Interviewer: How does a binder grip exposed beta strands where small polar side chains lie among tyrosines and glutamates? That is the problem posed by this site on YaeQ protein from Myxococcota.

The target sequence is MTLTATMRRFEIELADSDRGVYETLDLRVAQHPSETDRYLVARVIARCLEHDEGVDFTRGLAESDEPALWQRDLRGDLRAWIEVGSPSADRLHKASKTGARVVVYAWKNVPQLAREIAERGVHRADELALVALDGAYLDAIATTLDRVNRWSLSVSGGALYLTIGGKLLEGGVERVSIA

The starting minibinder is QSPETREERRMRNFFALEAFRAYKAFQKEAKDWGKGERKALIKKYVAKFPKPYQPAALALFEQQERKEERKKQ

Here is the predicted structure of the unmutated complex.
Amino acid sequence: MTLTATMRRFEIELADSDRGVYETLDLRVAQHPSETDRYLVARVIARCLEHDEGVDFTRGLAESDEPALWQRDLRGDLRAWIEVGSPSADRLHKASKTGARVVVYAWKNVPQLAREIAERGVHRADELALVALDGAYLDAIATTLDRVNRWSLSVSGGALYLTIGGKLLEGGVERVSIA
Amino acid sequence: QSPETREERRMRNFFALEAFRAYKAFQKEAKDWGKGERKALIKKYVAKFPKPYQPAALALFEQQERKEERKKQ
């Protein structure tokens, strides 16, 4: 039996004070059959935190050689490679070799991932951004997922303030140092 | 110098969202208005915020106006 993707809509008011980004987003996101609700939430959060011209979801889990998101400029040149989850250090090494800025949004064993990146000698590891999300926070958001999701998200100083249906879900986001 | 408290950060984030919503309402009201008229209306919108949050609200309005001006060029 083959499961099909679940289509979800996200209508998001985004106020990112760290970057000065204030936008209304209307996202239509395919959730892969193997994708957990937690992973989907993380992808959408990353999409908000990385919002910029040319940032898009990829085929992600459906294509093993694509990240979760990337950024391309008007010429089509790859500017950012954005991973979600726990990519291997070897995968990150290859991503860095493209020349794009590499960002990882992770929530499982993040200190261990940082050590693996450092020990591998990942290409341009000093420029790689490792961003920790709180797994329990992602799960709390995941319990609210529906076909249409209306989010008000405010971001500043390493904190996420997400309002869904009048309820505030507060969480952290932290850049982790790679030794 | 003390770091920002959790409550202070929460309020700052609340009013950032409120300022963005207020800017969207301002855009609808000030559609096709001249630059001077828009500046005067911005002051009225910003004045509705509690005094500690007025500078950030004004900064947001001014930033968004610059973005909209670039789109017209």

Designer: It lays helix 1 across the strands and brings helix 3 against target Tyr22. All structures and outcomes here are computed, not measured. Each round makes substitutions in the baseline, the best binder so far.

Interviewer: Take Arg9Tyr+Leu17Arg. Arg9 hydrogen-bonds to target Tyr161, and Leu17 rests on target Ser152. Would this likely compromise the hold?

Designer: Yes, the predicted hold is far weaker, with no reliable pose. Either substitution could be responsible.

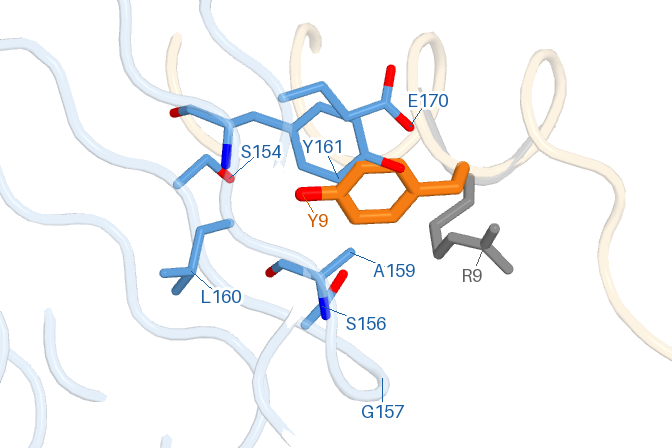
Arg9Tyr overlaid on the baseline pose near target Tyr161 and Glu170, with the old side chain gray, the new one orange and target residues blue. Dashes in these pictures mark polar contacts in a single prediction; the description keeps to bonds found in a majority of the models.

Interviewer: Asn13Glu+Leu17Val changes that leucine and an asparagine that hydrogen-bonds to target Ser154 and Ser156. Is my colleague right to expect poorer binding?

Designer: Yes, predicted binding is far poorer, and no convincing pose emerges. Glutamate cannot donate hydrogen bonds as asparagine does, which may contribute.

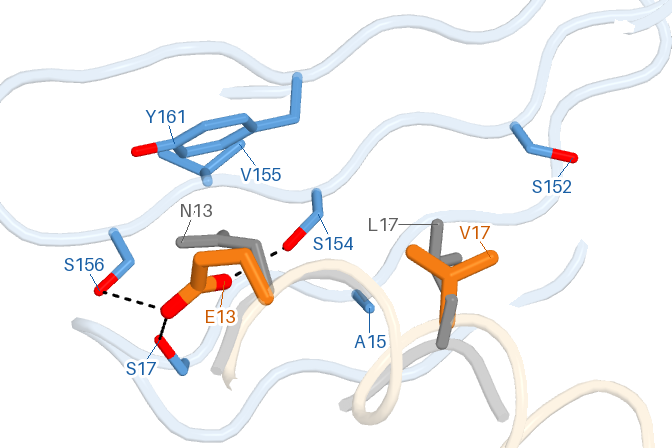
Asn13Glu+Leu17Val beside target Ser152, Ser154 and Ser156.

Interviewer: Asn13His+Ala16Ser replaces the same asparagine and an alanine that grazes target Ala15, Ser17 and Ser154. Would dropping it mean missing a better binder?

Designer: No, predicted binding declines. His13 bonds to target Ser154 but not Ser156, Ser16 makes only faint contact, and binder Gln63 stops leaning on target Tyr22. I cannot separate the two substitutions' effects.

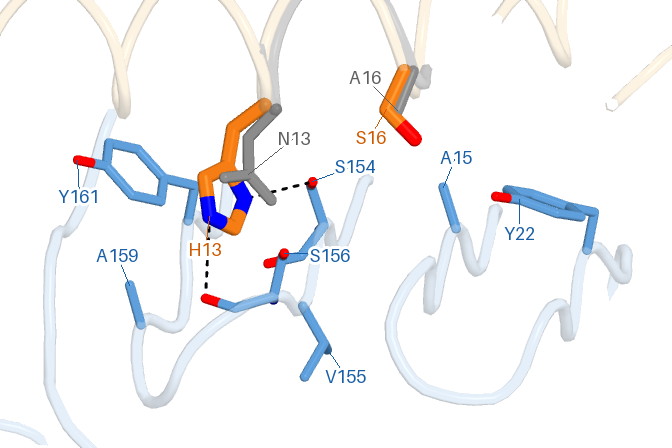
Asn13His+Ala16Ser with target Ala15, Ser154 and Tyr161.

Interviewer: In Phe20Asp+Arg21Tyr, the original phenylalanine lies against target Tyr22 and Glu23, and the arginine forms a salt bridge with target Glu13. Would the grip suffer?

Designer: Severely, the prediction says, leaving no trustworthy pose. Adding negative charge and removing positive charge near two glutamates is probably unfavorable.

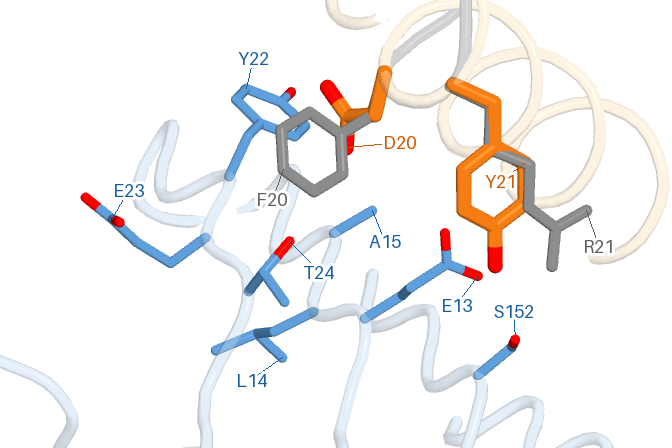
Phe20Asp+Arg21Tyr overlaid on the baseline pose near target Glu13, Tyr22 and Glu23.

Interviewer: Ala16Val alone enlarges the alanine grazing target Ala15. My colleague expects weaker binding. Do you agree?

Designer: No, it is predicted to bind more strongly and becomes the baseline. Val16 lightly touches target Ala15, Ser17 and Tyr22, while binder Arg9 and Asn13 each lose a hydrogen bond. Valine may fill space better, though the contacts don't explain the gain.

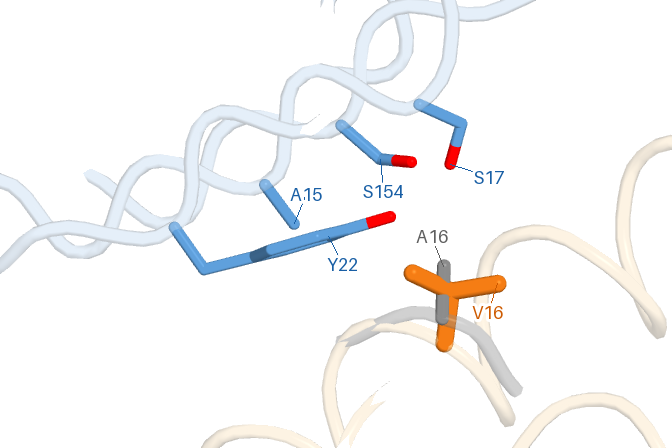
Ala16Val near target Ala15, Ser17 and Tyr22.

Interviewer: Leu60Val shortens a helix 3 side chain resting on target Tyr22. If I skip it, do I miss an improvement?

Designer: No, modelled binding falls. Val60 still meets the ring, but perhaps covers it less well.

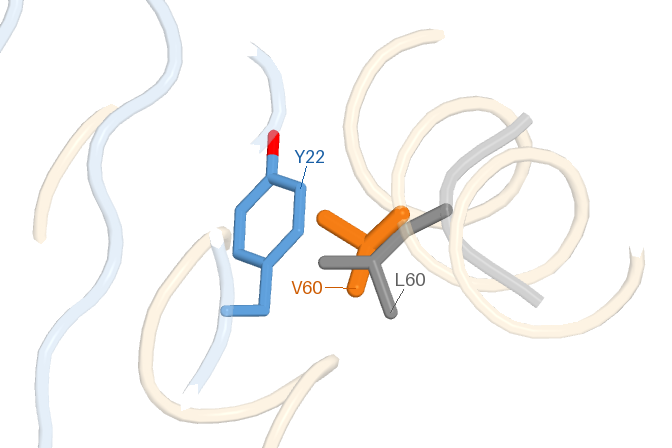
Leu60Val against target Tyr22.

Interviewer: Consider Arg9Asn+Arg12Met. Arg9 now only brushes target Tyr161, and Arg12 hydrogen-bonds to target Ser156. Would the hold loosen?

Designer: Unlikely; the predicted hold is about the same, so the baseline stays. Asn9 brushes the same tyrosine and Met12 has no steady contact, suggesting neither arginine is essential here.

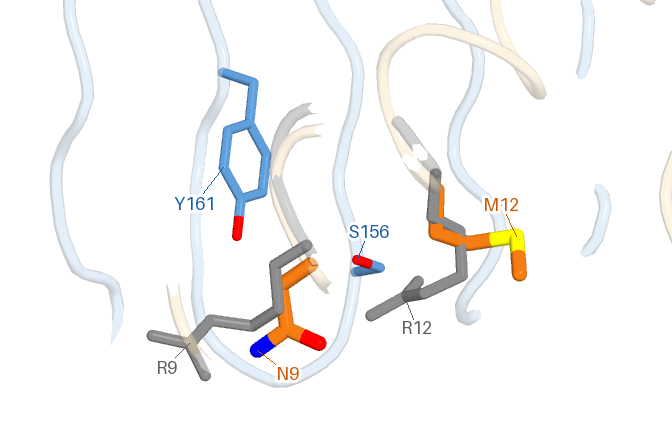
Arg9Asn+Arg12Met with target Ser156 and Tyr161.

Interviewer: Arg9Ala+Arg10Phe+Leu17Tyr replaces Arg9 again, along with Arg10, salt-bridged to target Glu170, and Leu17, lying on target Ala15, Ser152 and Ser154. Is it poorer, as my colleague predicts?

Designer: Yes, computed binding is far poorer, without a dependable pose. The lost salt bridge or crowding by Tyr17 might be responsible.

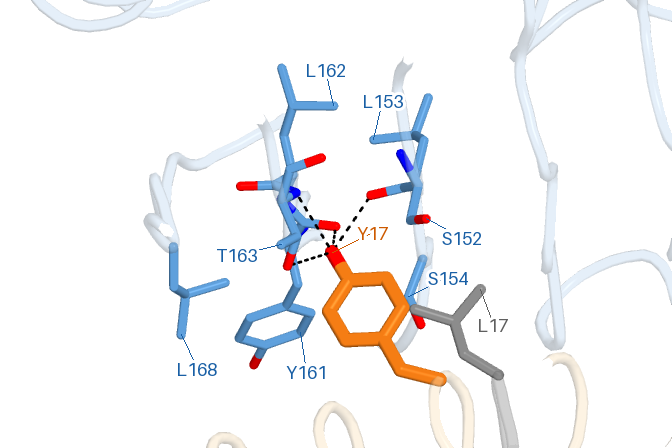
Leu17Tyr among target Ser152, Ser154 and Tyr161.

Interviewer: Leu17Ile+Gln63Val reshapes that leucine and replaces a glutamine hydrogen-bonded to the backbone of target Gly20. Would discarding it cost me a better binder?

Designer: Yes, keep it; predicted binding improves, and both substitutions join the baseline. Ile17 sits on target Ser152 and Ser154, and Val63 on target Gly20 and Tyr22. Binder Gln64 gains a hydrogen bond to that tyrosine's backbone, possibly offsetting the one lost.

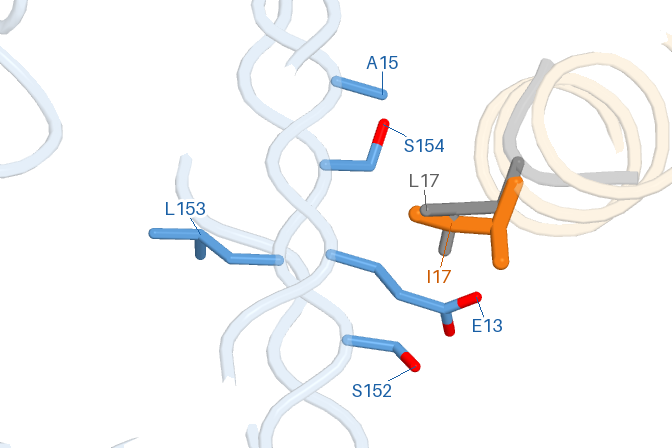
Leu17Ile beside target Ala15, Ser152 and Ser154.

Interviewer: Arg10Met+Asn13Met+Arg21Ile replaces the polar partners of target Glu170, Ser154 and Glu13, respectively. Would that compromise the hold?

Designer: Yes, the modelled hold weakens greatly, and placement becomes uncertain. Nonpolar side chains probably cannot make up for two salt bridges and a hydrogen bond.

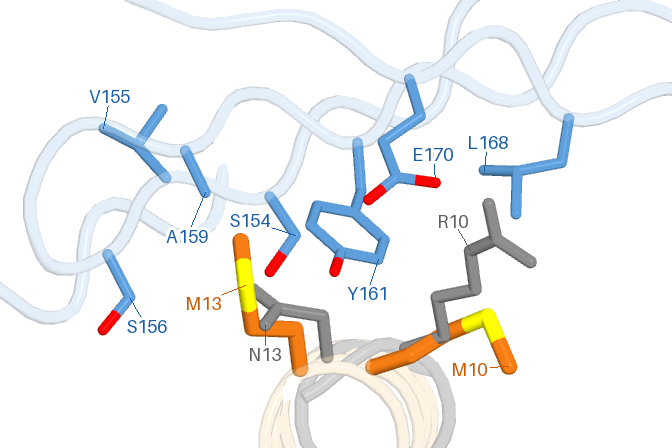
Arg10Met+Asn13Met near target Ser154, Tyr161 and Glu170.

Interviewer: Now Asn13His+Phe20Leu+Gln64Asn. Asn13 bonds to target Ser154, Phe20 covers target Glu13, Tyr22 and Glu23, and Gln64 bonds to that tyrosine's backbone. My colleague expects a weaker binder. Your opinion?

Designer: It is predicted to be stronger, and all three enter the baseline. His13 hydrogen-bonds to target Ser154, Thr163 and the Tyr161 backbone, and nestles against target Leu153, Tyr161 and Leu168. Leu20 keeps the same neighbors, Asn64 keeps the backbone bond, and binder Arg9 takes over from Arg10 in pairing with target Glu170. Histidine's polar ring may help by both bonding and packing, but it isn't isolated here, and it fared worse alongside Ala16Ser.

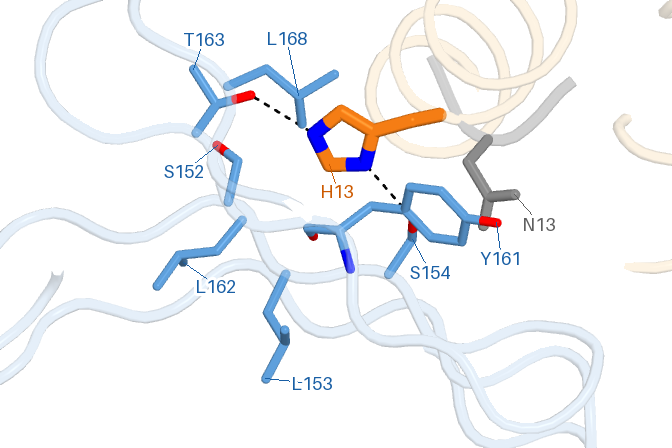
Asn13His among target Ser154, Tyr161, Thr163 and Leu168.

Interviewer: With Arg6Leu+Ile17Val+Lys24Val, the arginine being replaced skims target Glu170, the isoleucine meets target Glu13 and Ser152, and the lysine hydrogen-bonds to target Thr24. Would omitting it forfeit a gain?

Designer: No, predicted binding drops sharply, with no credible pose. The valines may be too short to reach their partners.

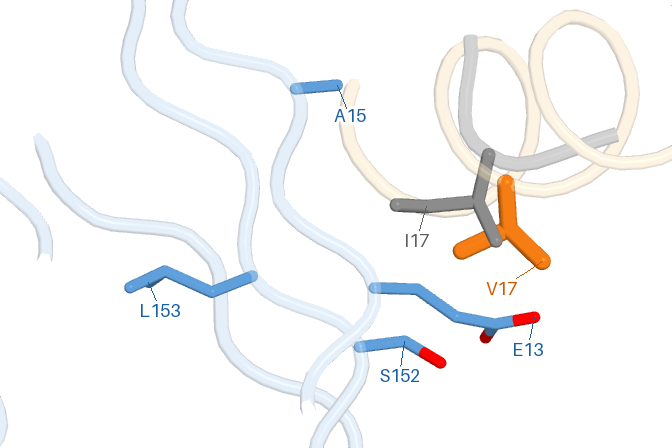
Ile17Val overlaid on the baseline pose near target Glu13 and Ser152.

Interviewer: Lys24Arg changes only that partner of target Thr24. Would the grip weaken?

Designer: Unlikely; the computed grip is comparable, and the baseline keeps lysine. Arg24 touches the threonine without the hydrogen bond, so that bond seems dispensable.

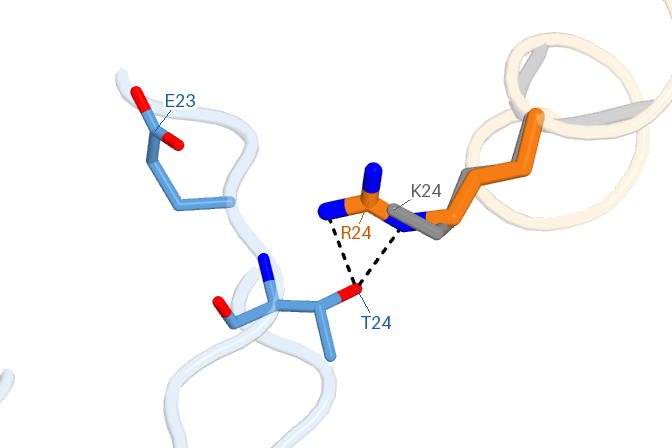
Lys24Arg beside target Glu23 and Thr24.

Interviewer: Take Ile17Glu+Arg21Tyr+Lys67Trp. Ile17 and Arg21 contact target Glu13, while Lys67 pairs with target Glu23 and bonds to the target's Gly20 backbone. Does my colleague's forecast of poorer binding hold?

Designer: Yes, predicted binding is much poorer, and no pose is convincing. Removing two positive charges and adding a negative one probably suits this acidic patch badly.

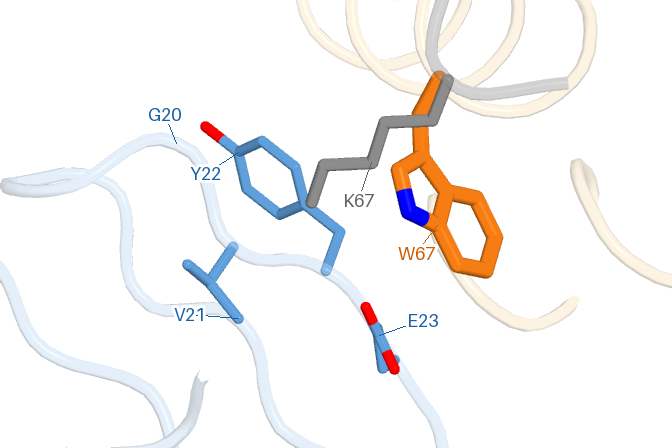
Lys67Trp overlaid on the baseline pose near target Gly20 and Glu23.

Interviewer: Val16Ser+Leu60Ile changes residues now resting on target Ala15 and Tyr22, respectively. Would I miss a better binder by dropping it?

Designer: No, modelled binding falls steeply. Ser16 only grazes the alanine, Ile60 still meets the tyrosine, and binder Arg12 and His13 lose hydrogen bonds to target Tyr161, though binder Arg9 gains one. Reduced nonpolar contact at position 16 may contribute.

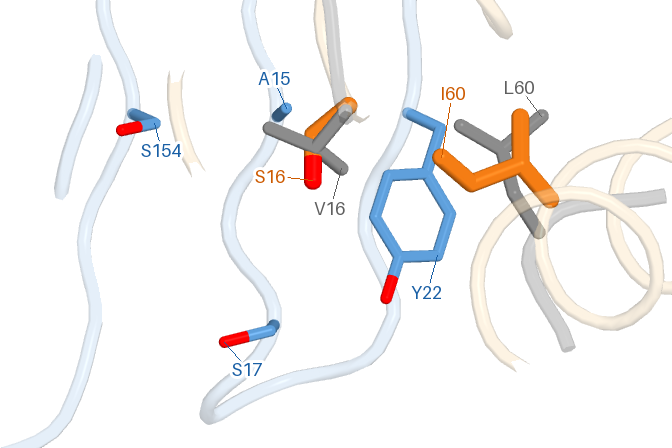
Val16Ser+Leu60Ile with target Ala15 and Tyr22.

Interviewer: His13Leu replaces the ring bonded to target Ser154, Thr163 and the Tyr161 backbone. Is the hold likely to suffer?

Designer: Yes, the predicted loss is large, with no reliable pose. Leucine's side chain cannot hydrogen-bond, so this single change suggests that bulk alone is insufficient here.

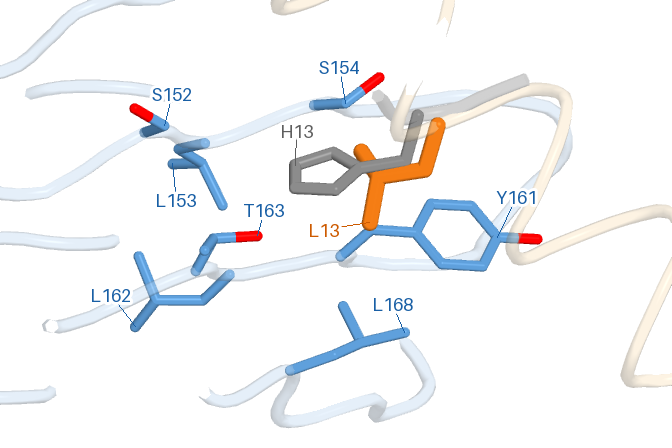
His13Leu among target Ser154, Tyr161 and Thr163.

Interviewer: His13Phe+Arg21Lys+Val63Gln changes that histidine, the arginine paired with target Glu13 and the valine on target Tyr22. Is my colleague right to anticipate weaker binding?

Designer: Yes, it is computed to be far weaker, and its placement is uncertain. Phenylalanine lacks histidine's ring nitrogens, a plausible cause, though the other substitutions could matter too.

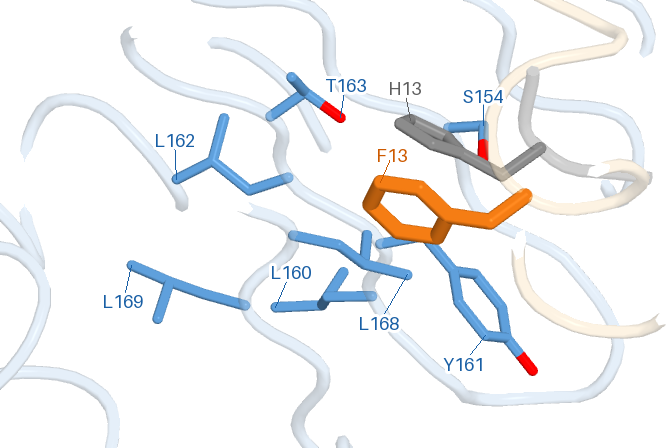
His13Phe overlaid on the baseline pose near target Ser154, Tyr161 and Thr163.

Interviewer: Leu60Val comes up on this baseline too, where Leu60 still lies against target Tyr22. Would leaving it out sacrifice an improvement?

Designer: No, predicted binding declines again. Val60 retains the contact, while interactions along helix 1 rearrange. Two losses on different baselines suggest that leucine's reach matters.

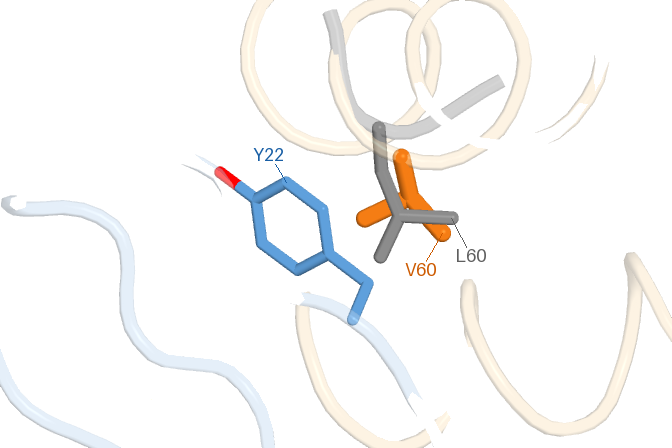
Leu60Val beside target Tyr22.

Interviewer: Which design comes out best overall?

Designer: The one carrying Asn13His+Ala16Val+Leu17Ile+Phe20Leu+Gln63Val+Gln64Asn. It is predicted to bind far better than the start, with a confidently modelled interface.

Its sequence is QSPETREERRMRHFFVIEALRAYKAFQKEAKDWGKGERKALIKKYVAKFPKPYQPAALALFEVNERKEERKKQ

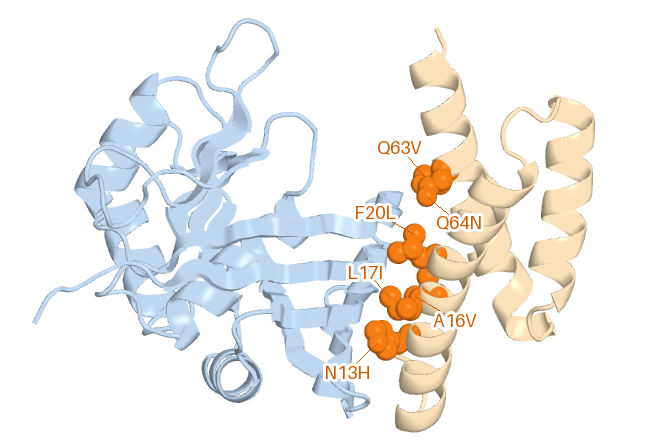
The final complex, with the target pale blue, the binder pale orange and side chains that differ from the start as orange spheres.

Interviewer: What does this target want from a binder?

Designer: The predictions favor a hydrogen-bonding side chain at binder position 13, in the best design a histidine reaching target Ser154, Thr163 and Tyr161. They also favor moderately sized nonpolar residues: Val16 on target Ala15, Ile17 on target Ser152, and Leu20, Leu60 and Val63 around target Tyr22, whose backbone bonds to binder Asn64. Among those nonpolar choices, only Val16 and Leu60 are supported by single substitutions.

They favor keeping binder Arg21 and Lys67 opposite target Glu13 and Glu23, although that evidence comes from combined changes. Positions 9 and 12 appear more forgiving, and 24 accepts arginine. They argue against leucine at 13 and valine at 60 and, less directly, against other nonpolar residues at 13, serine at 16, charged, aromatic or shorter residues at 17, and acids facing the target's glutamates.